Antibody Fv designs against a LysR family transcriptional regulator

The target was a LysR family transcriptional regulator from Burkholderiales, possibly a single domain of it.

Target sequence (residues cited without a prefix): MELRHLRYFVAVAEELNFRRAAERVHIDQTPLSRTIRDLEEQWGVTLFVRAPRRLELTPAGIKLLVHARSLLIRLERTRCQVPPVCKHAS

Starting Fv (heavy chain H: and light chain L:, each numbered sequentially): VH: QVQLVQSGAEVKKPGASVKLSCKASGFTFTDYVMSWVRQAPGQGLEWMGEIDPEEGETNYAQKFQGRVTITADTSTSTAYMELSSLRSEDTAVYYCARNERIRKPGSPGIVVYYFDSWGQGTLVTVSS VL: DIQMTQSPSSLSASVGDKVTITCHASQGSYNGVAWYQQKPGKAPKPLIYATDKLASGVPSRFSGGGSGADYTLTISSLQPEDFATYYCQQRMNGVFTFGQGTKVEIK

A model of the two together, with the target as the first chain:
């Protein structure tokens, strides 16, 4: 699992809509949906209930979202503490 | 005013099918998922399935998979439920209900689901 | 496979009594539960959503609580119009599940 795929999962989970999530992460909806399916297959879990327009997280999906958000927040804080990257972002 | 008005009572013989209607008014029909819930005499509530009217996507309870068909007509704002191969234990009041879906503030990705509006119910009696 | 078990199945109470109904989910929910009131011959009416939020028009004597697998509905001072059957409800993995109901009767 790549960090980019975790960002895609978080976008889909927070938007609960593939179109809006795809716009948020700047890719087409089809590769985004495929990435989520591949993640589910790789981990052997179902993260979303099958209803793309009215998406719903499974209990496993909610657990992953909580951990993924914490991880991504921690990574962004680390990036901002490494000059010169964050001086440009702020 | 949100209203869900259901078709009238039905009497059927075992083996027949029944198709019930639920006409919605007072809201944008395609914005809400519609559910069917039944209640046998003296019994509790049992969710049968749901439909997203915008694209016709359905989701059925496992118990009814293969016997229930839920459809929607967006031009008349009407949901339908058809139950086939009726048995005496299918005697019940059948409700349509509107699924409300609320995003939990402060918890992106967590949504709350409940039935905020119900039709008046339709009695289906299956007797030999 | 989620099961919702309410306790008690029925109870008798007097006007003014405090009534507490419990709902146990066989698997806990992050989404919380909803509660419904149903009077004979009528459709259910929502009382509580998201575990503890009052539905529109519901009197403040009704309250909900709980977390994980265990939830409660409380009526702080029972009124004559509160004699009804109450149902809890959960949604998980795309499936709605109701408790078996609790009938509140006048003593």
């Amino acid at each position: 699992m790549e960090l980019r795929h975790l960002r895609y999962f978080v976008a889909v989970a927070e938007e609960l809509n593939f179109r809006r999530a795809a716009e948020r992460v700047h890719i087409d909806q089809t590769p985004l949906s495929r990435t989520i399916r591949d993640l589910e297959e790789q981990w052997g879990v179902t993260l979303f209930v099958r209803a793309p327009r009215r998406l719903e997280l499974t209990p496993a999906g909610i657990k992953l979202l909580v951990h993924a958000r914490s991880l991504l927040i921690r990574l962004e804080r680390t990036r901002c503490q490494v000059p010169p990257v964050c001086k440009h972002a702020s | 005013q949100v209203q869900l008005v259901q078709s009238g009572a039905e009497v059927k013989k075992p083996g027949a099918s029944v198709k019930l209607s639920c006409k919605a008014s007072g809201f944008t029909f395609t914005d809400y998922v519609m559910s069917w819930v039944r209640q046998a005499p003296g019994q509790g509530l049992e969710w049968m399935g749901e439909i997203d009217p915008e694209e016709g996507e359905t989701n059925y309870a496992q118990k009814f998979q293969g016997r229930v068909t839920i459809t929607a007509d967006t031009s008349t704002s009407t949901a339908y439920m058809e139950l086939s191969s009726l048995r005496s234990e299918d005697t019940a009041v059948y409700y349509c209900a509107r699924n409300e879906r609320i995003r939990k503030p402060g918890s992106p990705g967590i949504v709350v689901y409940y039935f905020d509006s119900w039709g008046q119910g339709t009695l289906v009696t299956v007797s030999s | 496979d989620i099961q919702m078990t309410q306790s008690p199945s029925s109870l008798s109470a007097s006007v003014g009594d405090k009534v507490t109904i419990t709902c146990h989910a066989s698997q806990g929910s992050y989404n919380g539960v909803a509660w419904y009131q149903q009077k004979p011959g009528k459709a259910p009416k929502p009382l509580i959503y998201a575990t503890d939020k009052l539905a529109s028009g519901v009197p403040s004597r009704f309250s909900g609580g709980g977390s994980g697998a265990d939830y409660t509905l409380t009526i702080s001072s029972l009124q004559p119009e509160d004699f009804a059957t109450y149902y809890c409800q959960q949604r998980m993995n795309g499936v709605f599940t109701f408790g078996q109901g609790t009938k509140v009767e006048i003593k």

All structures and binding outcomes described here were computed, and none is an experimental result.

The first design combined H:Y32R, L:Y30H and L:R91N. In the starting Fv, H:Y32 grazed target R54, L:Y30 lay against I62 and K63, and L:R91 formed a salt bridge with E56. The result was a far poorer predicted binder and was dropped. It gave no reliable pose, so the cause was uncertain, although losing the positive charge opposite E56 was a plausible contributor.

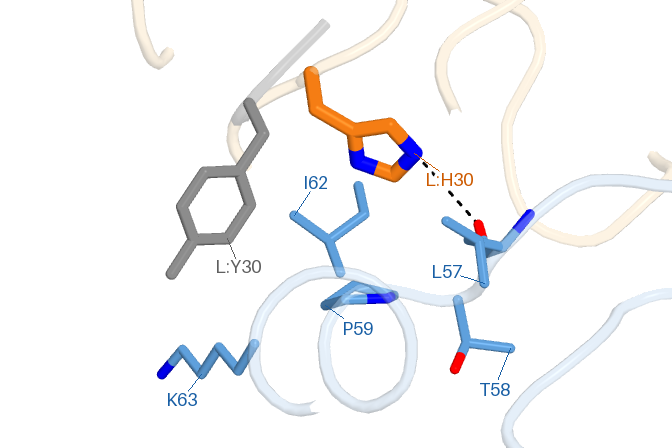
L:Y30H near target P59, I62 and K63, with the old side chain in gray, the new one in orange and target residues in blue. Here and below, any dashes link polar atoms that lie close in one sampled model; a bond that most other predictions lack is treated as absent in the text.

Next came H:D31H, H:G109N and L:R91F. The backbone of H:D31 had hydrogen-bonded to R54, H:G109 had sat lightly against A13, E14, L16, L57 and L65, and L:R91 had paired with E56. This too was a much poorer predicted binder, with no dependable placement on the target. Phenylalanine could not have kept the salt bridge, and asparagine may have crowded the space around the glycine.

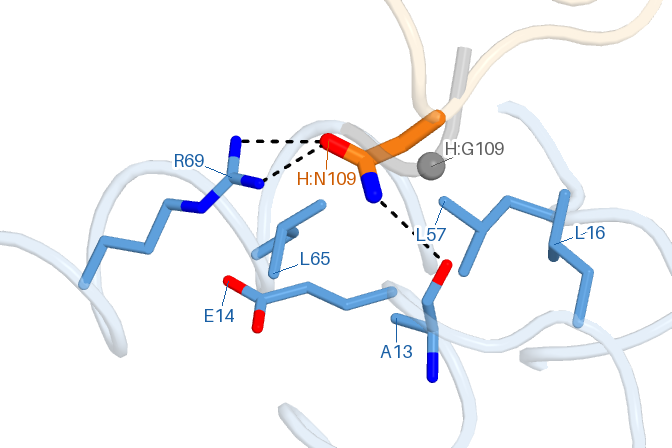
H:G109N among target A13, E14, L16, L57 and L65.

H:E57D, H:R101K and H:G109L altered, respectively, a marginal contact with P52, a hydrogen bond to the L55 backbone and the same glycine. Predicted binding was far poorer, and the pose was unresolved. Two of the mutations preserved charge, which cast suspicion on the bulk of the leucine without isolating it.

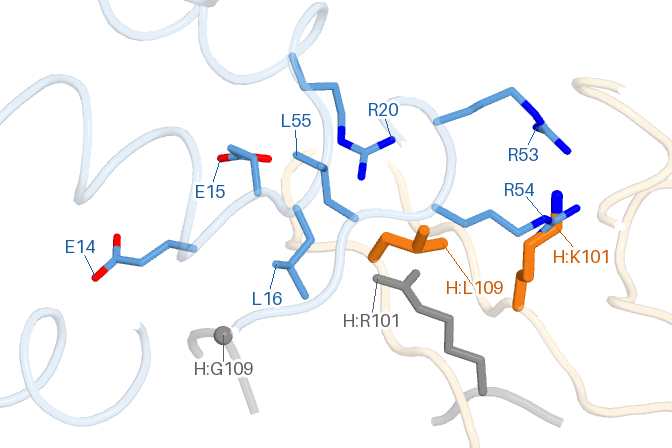
H:G109L and H:R101K, overlaid on the parent's pose, near target E14, L16, R54 and L55.

Another design carried H:E100Q, H:P108E and L:N31Y. H:E100 had no consistent contact, H:P108 rested on E14, and L:N31 brushed I62. It was a poorer predicted binder. No trustworthy complex emerged, but a glutamate in place of the proline could have repelled E14 and loosened CDR-H3.

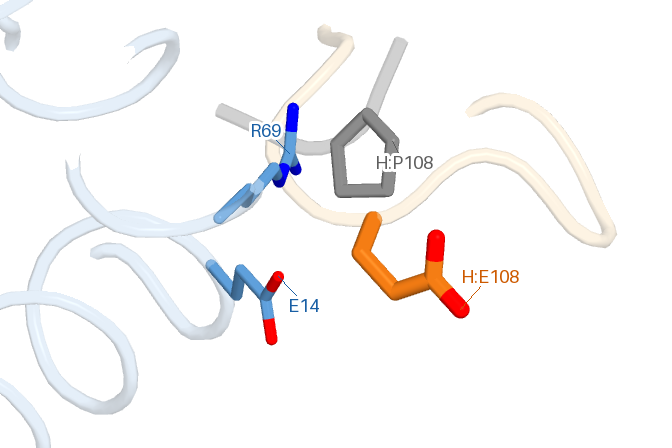
H:P108E beside target E14 and R69.

H:R101F, H:P108G and H:G109Y all fell in CDR-H3, where the original residues bonded to the L55 backbone, leaned on E14 and skimmed the patch around L16. A far poorer predicted binder resulted, leaving the starting Fv as the parent sequence. There was no reliable pose to inspect, though changing adjacent proline and glycine residues might well have reshaped the loop.

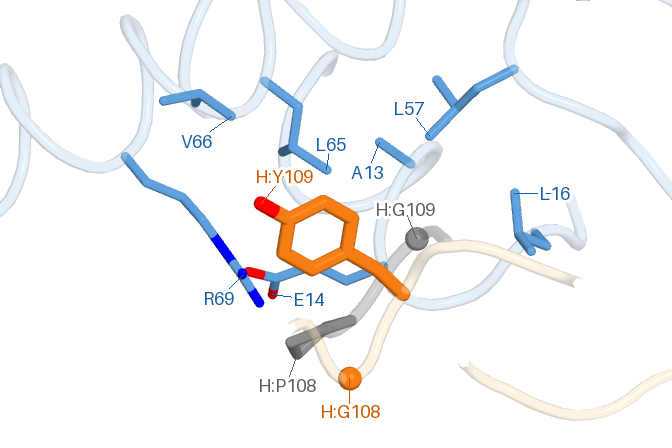
H:G109Y and H:P108G near target E14, L16, L65 and R69.

H:R101E reversed the charge of the residue bonded to the L55 backbone, and L:M92Q replaced a methionine lying against P59. This design was a better predicted binder and became the parent sequence. H:E101 formed a salt bridge with R54, while L:Q92 kept the P59 contact. Nearby, H:D31, H:V33 and H:D52 gave up interactions with R54, the latter two packed against R53, and H:E50 met P52. An acid probably suited this arginine-rich stretch better than a base, although the two mutations were not tested separately.

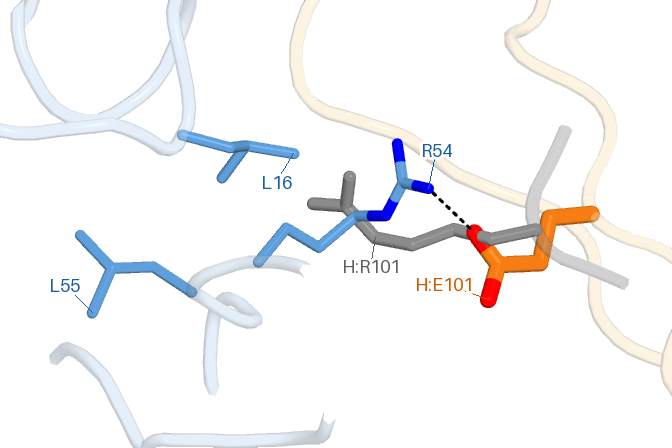
H:R101E with target L16, R54 and L55.

The new parent sequence received H:Y32R, H:R103P and H:P108Y. H:Y32 had grazed R53, H:R103 had hydrogen-bonded to the E14 backbone, and H:P108 had packed against E14 while its backbone bonded to R69. The combination made a poorer predicted binder. H:R32 remained peripheral, H:P103 lost steady contact, and H:Y108 lay against E14 and R69. L:Q27 and L:Q92 also stopped packing against P59. Moving a proline within CDR-H3 may have cost the two hydrogen bonds and shifted the fit.

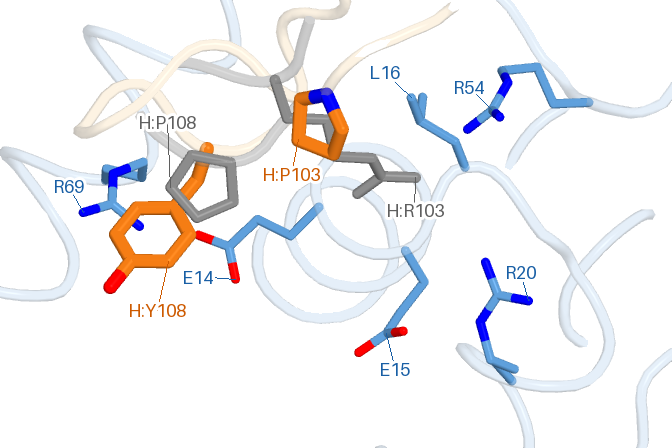
H:P108Y and H:R103P near target E14, R20, R54 and R69.

H:D52N, H:R103E and L:N93Y followed. H:D52 had contacted P52 and formed a salt bridge with R53. H:R103, though bonded to E14, sat near the like charges of R20 and R54, and L:N93 only skimmed V49, E56, T58 and P59. Predicted binding was better, and all three mutations entered the parent sequence. H:N52 hydrogen-bonded to the target P52 backbone, H:E103 lightly touched E14, and L:Y93 covered T58 and P59. R53 lost its salt bridges to H:D52 and H:E54, and its backbone partner changed from H:T30 to H:D31. Aromatic packing, the new bond to P52 and reduced repulsion may together have outweighed the losses.

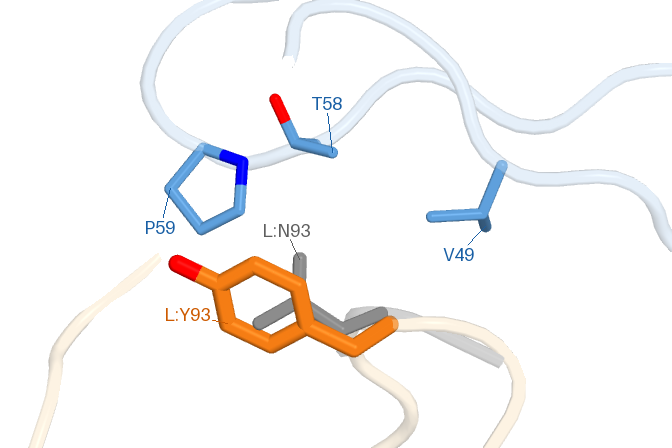
L:N93Y with target V49, T58 and P59.

H:V111W, H:V112Y and L:N31T changed positions with little involvement: H:V111 just reached L16, and the other two had no steady contact. This was a better predicted binder and took over as the parent sequence. H:W111 packed against L16 and R54, H:Y112 remained out of contact, and L:T31 brushed I62, while the L:G94 backbone lost a hydrogen bond to E56. The tryptophan was the likeliest contributor, since its broad ring could cover both a leucine and an arginine, but no design tested it alone.

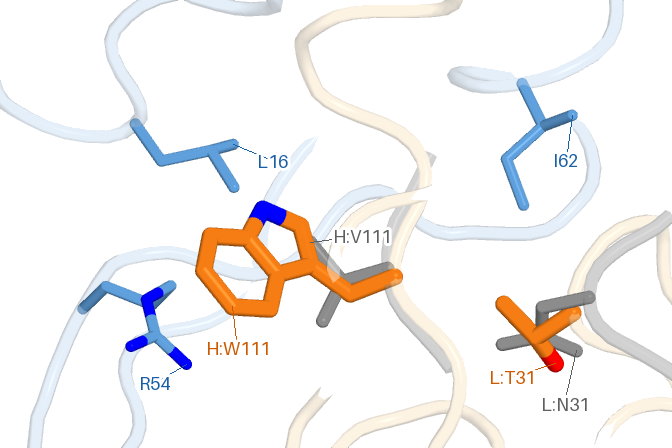
H:V111W and L:N31T with target L16, R54 and I62.

H:G109R and H:I110L replaced the glycine beside A13, E14, L16, L57 and R69 and an isoleucine that by then had no stable contact. The pair gave a poorer predicted binder. H:R109 bonded to the E14 backbone and lay against E14 and L16, and H:L110 reached I62. However, H:P108 lost its hold on E14 and R69, and H:Y113 its packing against E56. The added contacts apparently displaced more useful ones.

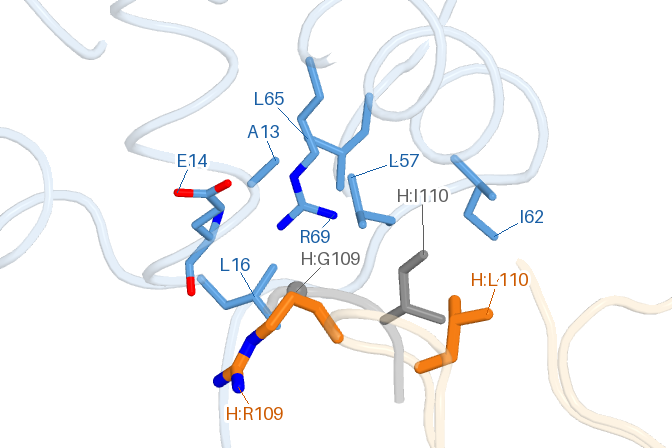
H:G109R and H:I110L near target E14, L16, I62 and R69.

In CDR-L3, L:R91N removed the arginine paired with E56, and L:G94Y enlarged a glycine that grazed V49 and E56. The design was a far poorer predicted binder and could not be placed reliably. Loss of the salt bridge was again a reasonable explanation, though the tyrosine might also have clashed.

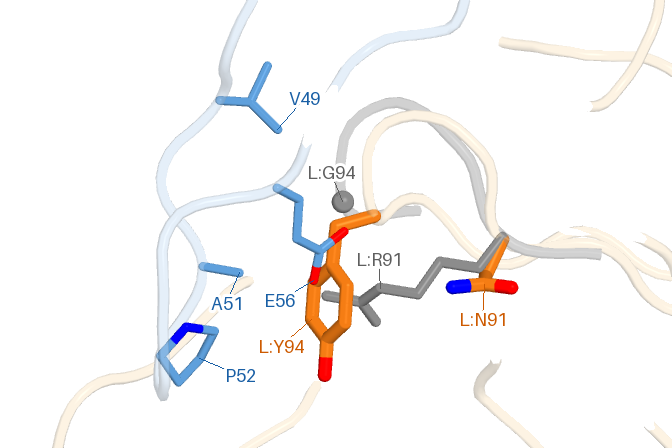
L:G94Y and L:R91N, overlaid on the parent's pose, near target V49, A51, P52 and E56.

L:S29I and L:Y30L changed a serine with no regular contact and the tyrosine resting on I62 and K63. Predicted binding was about the same, and the parent sequence was kept. L:I29 stayed clear of the target, whereas L:L30 contacted P59, I62 and K63. Elsewhere, H:I110 gained packing against I62 and L:R91 lost packing against E56. Leucine seemed able to supply the nonpolar surface that the ring had offered.

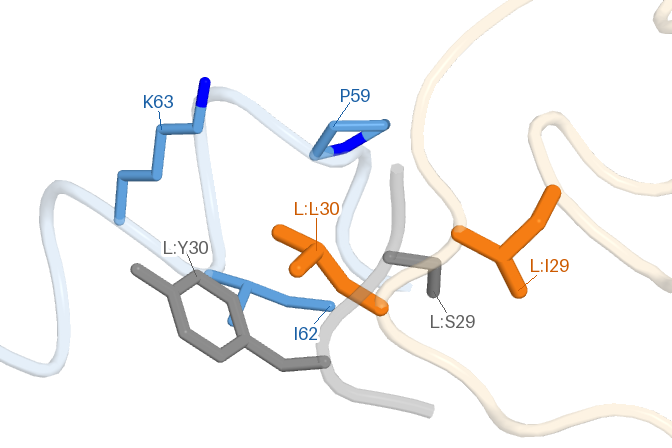
L:Y30L and L:S29I beside target P59, I62 and K63.

H:T58P and L:Q92E altered residues that only brushed P52 and P59, respectively. They produced a comparable predicted binder and were not retained. H:P58 made no steady contact and L:E92 still grazed P59. H:T30 regained a backbone bond to R53 as H:E57 lost packing against P52, changes that may have offset each other.

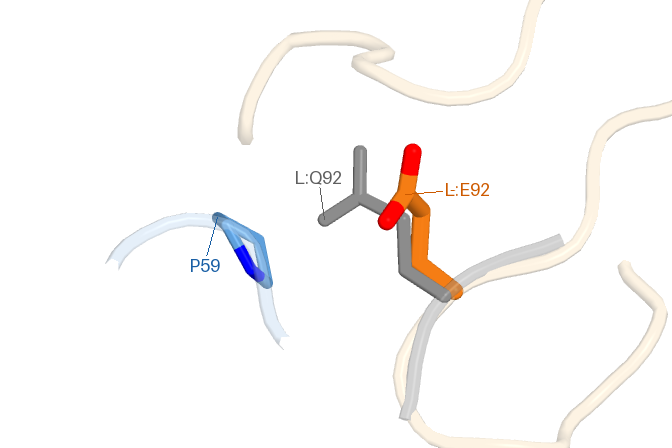
L:Q92E beside target P59.

Three tyrosines were replaced by H:Y32S, L:Y30R and L:Y93R. The first had been marginal at R53, while the others covered I62 and K63, and T58 and P59. This was a much poorer predicted binder, without a credible pose. The arginines probably matched this partly nonpolar surface badly, and L:R30 could have been repelled by K63.

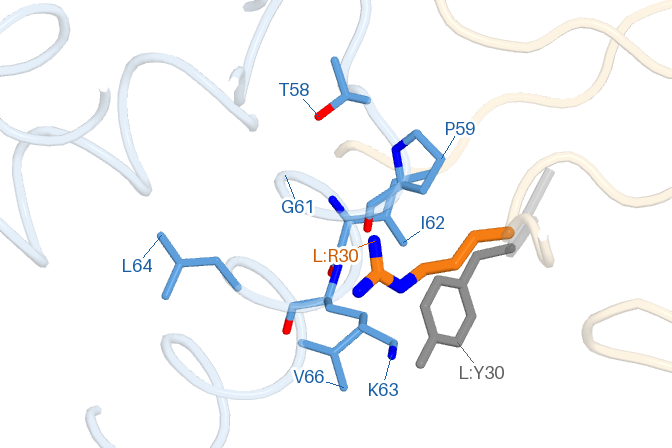
L:Y30R, overlaid on the parent's pose, near target P59, I62 and K63.

H:T58I, L:Q27R and L:G28K lay at the rim, where H:T58 grazed P52, L:Q27 grazed P59 and L:G28 had no steady partner. The design was neither a better nor a poorer predicted binder, so the parent sequence stood. H:I58 still only skimmed P52 and neither basic residue engaged the target, which likely explained the lack of effect.

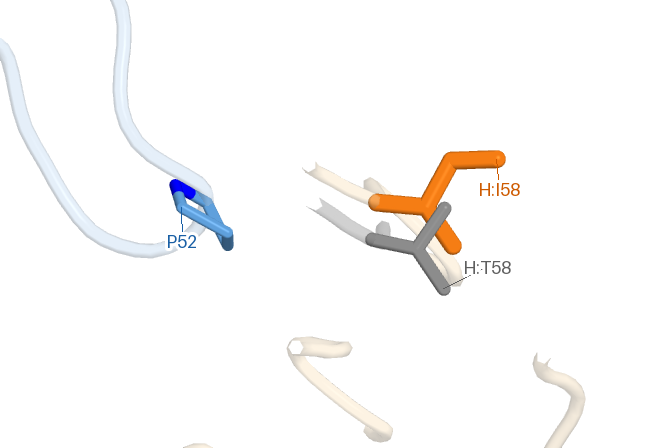
H:T58I beside target P52.

H:N52S, H:G109L and L:R91K changed the asparagine bonded to the P52 backbone, the glycine near L16 and the arginine paired with E56. Predicted binding was far poorer, and no dependable pose was found. Lysine preserved the charge, so the cause may have been its different reach and geometry, crowding by leucine, or a serine too short to keep the hydrogen bond.

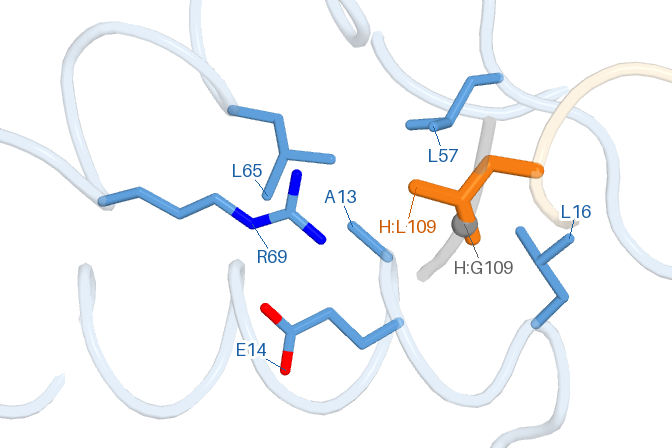
H:G109L among target A13, E14, L16, L57 and R69.

The best design overall was the parent sequence established by H:V111W, H:V112Y and L:N31T, which also carried H:R101E, L:M92Q, H:D52N, H:R103E and L:N93Y. It was a far better predicted binder than the starting Fv, with an interface modelled at moderate confidence.

Final Fv sequence: VH: QVQLVQSGAEVKKPGASVKLSCKASGFTFTDYVMSWVRQAPGQGLEWMGEINPEEGETNYAQKFQGRVTITADTSTSTAYMELSSLRSEDTAVYYCARNEEIEKPGSPGIWYYYFDSWGQGTLVTVSS VL: DIQMTQSPSSLSASVGDKVTITCHASQGSYTGVAWYQQKPGKAPKPLIYATDKLASGVPSRFSGGGSGADYTLTISSLQPEDFATYYCQQRQYGVFTFGQGTKVEIK

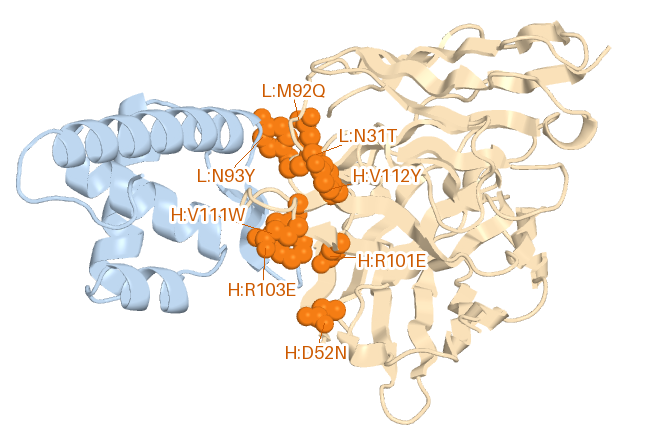
The final complex, with the target in pale blue, the binder in pale orange and side chains that differ from the start as orange spheres.

The predictions favored complementary charges at two sites: an acid at H:101 facing target R54, and arginine at L:91 facing E56, with H:Y113 packed alongside. They also favored broad side chains over nonpolar patches, namely tryptophan at H:111 on L16 and R54, tyrosine at L:93 on T58 and P59, and tyrosine or leucine at L:30 on I62 and K63. Target P52 was held by a hydrogen bond from H:N52 and packing from H:E50, H:E57 and H:N59, while H:D31 and H:V33 engaged R53.

Every design that replaced L:R91, H:P108 or H:G109 was a poorer predicted binder, so the predictions favored keeping that arginine and the compact proline and glycine pair near E14. They also argued against basic residues near R20, R54 and K63, and showed little gain from rim positions such as H:58, L:27 and L:28. Because mutations always came in groups, each of these preferences remained an inference.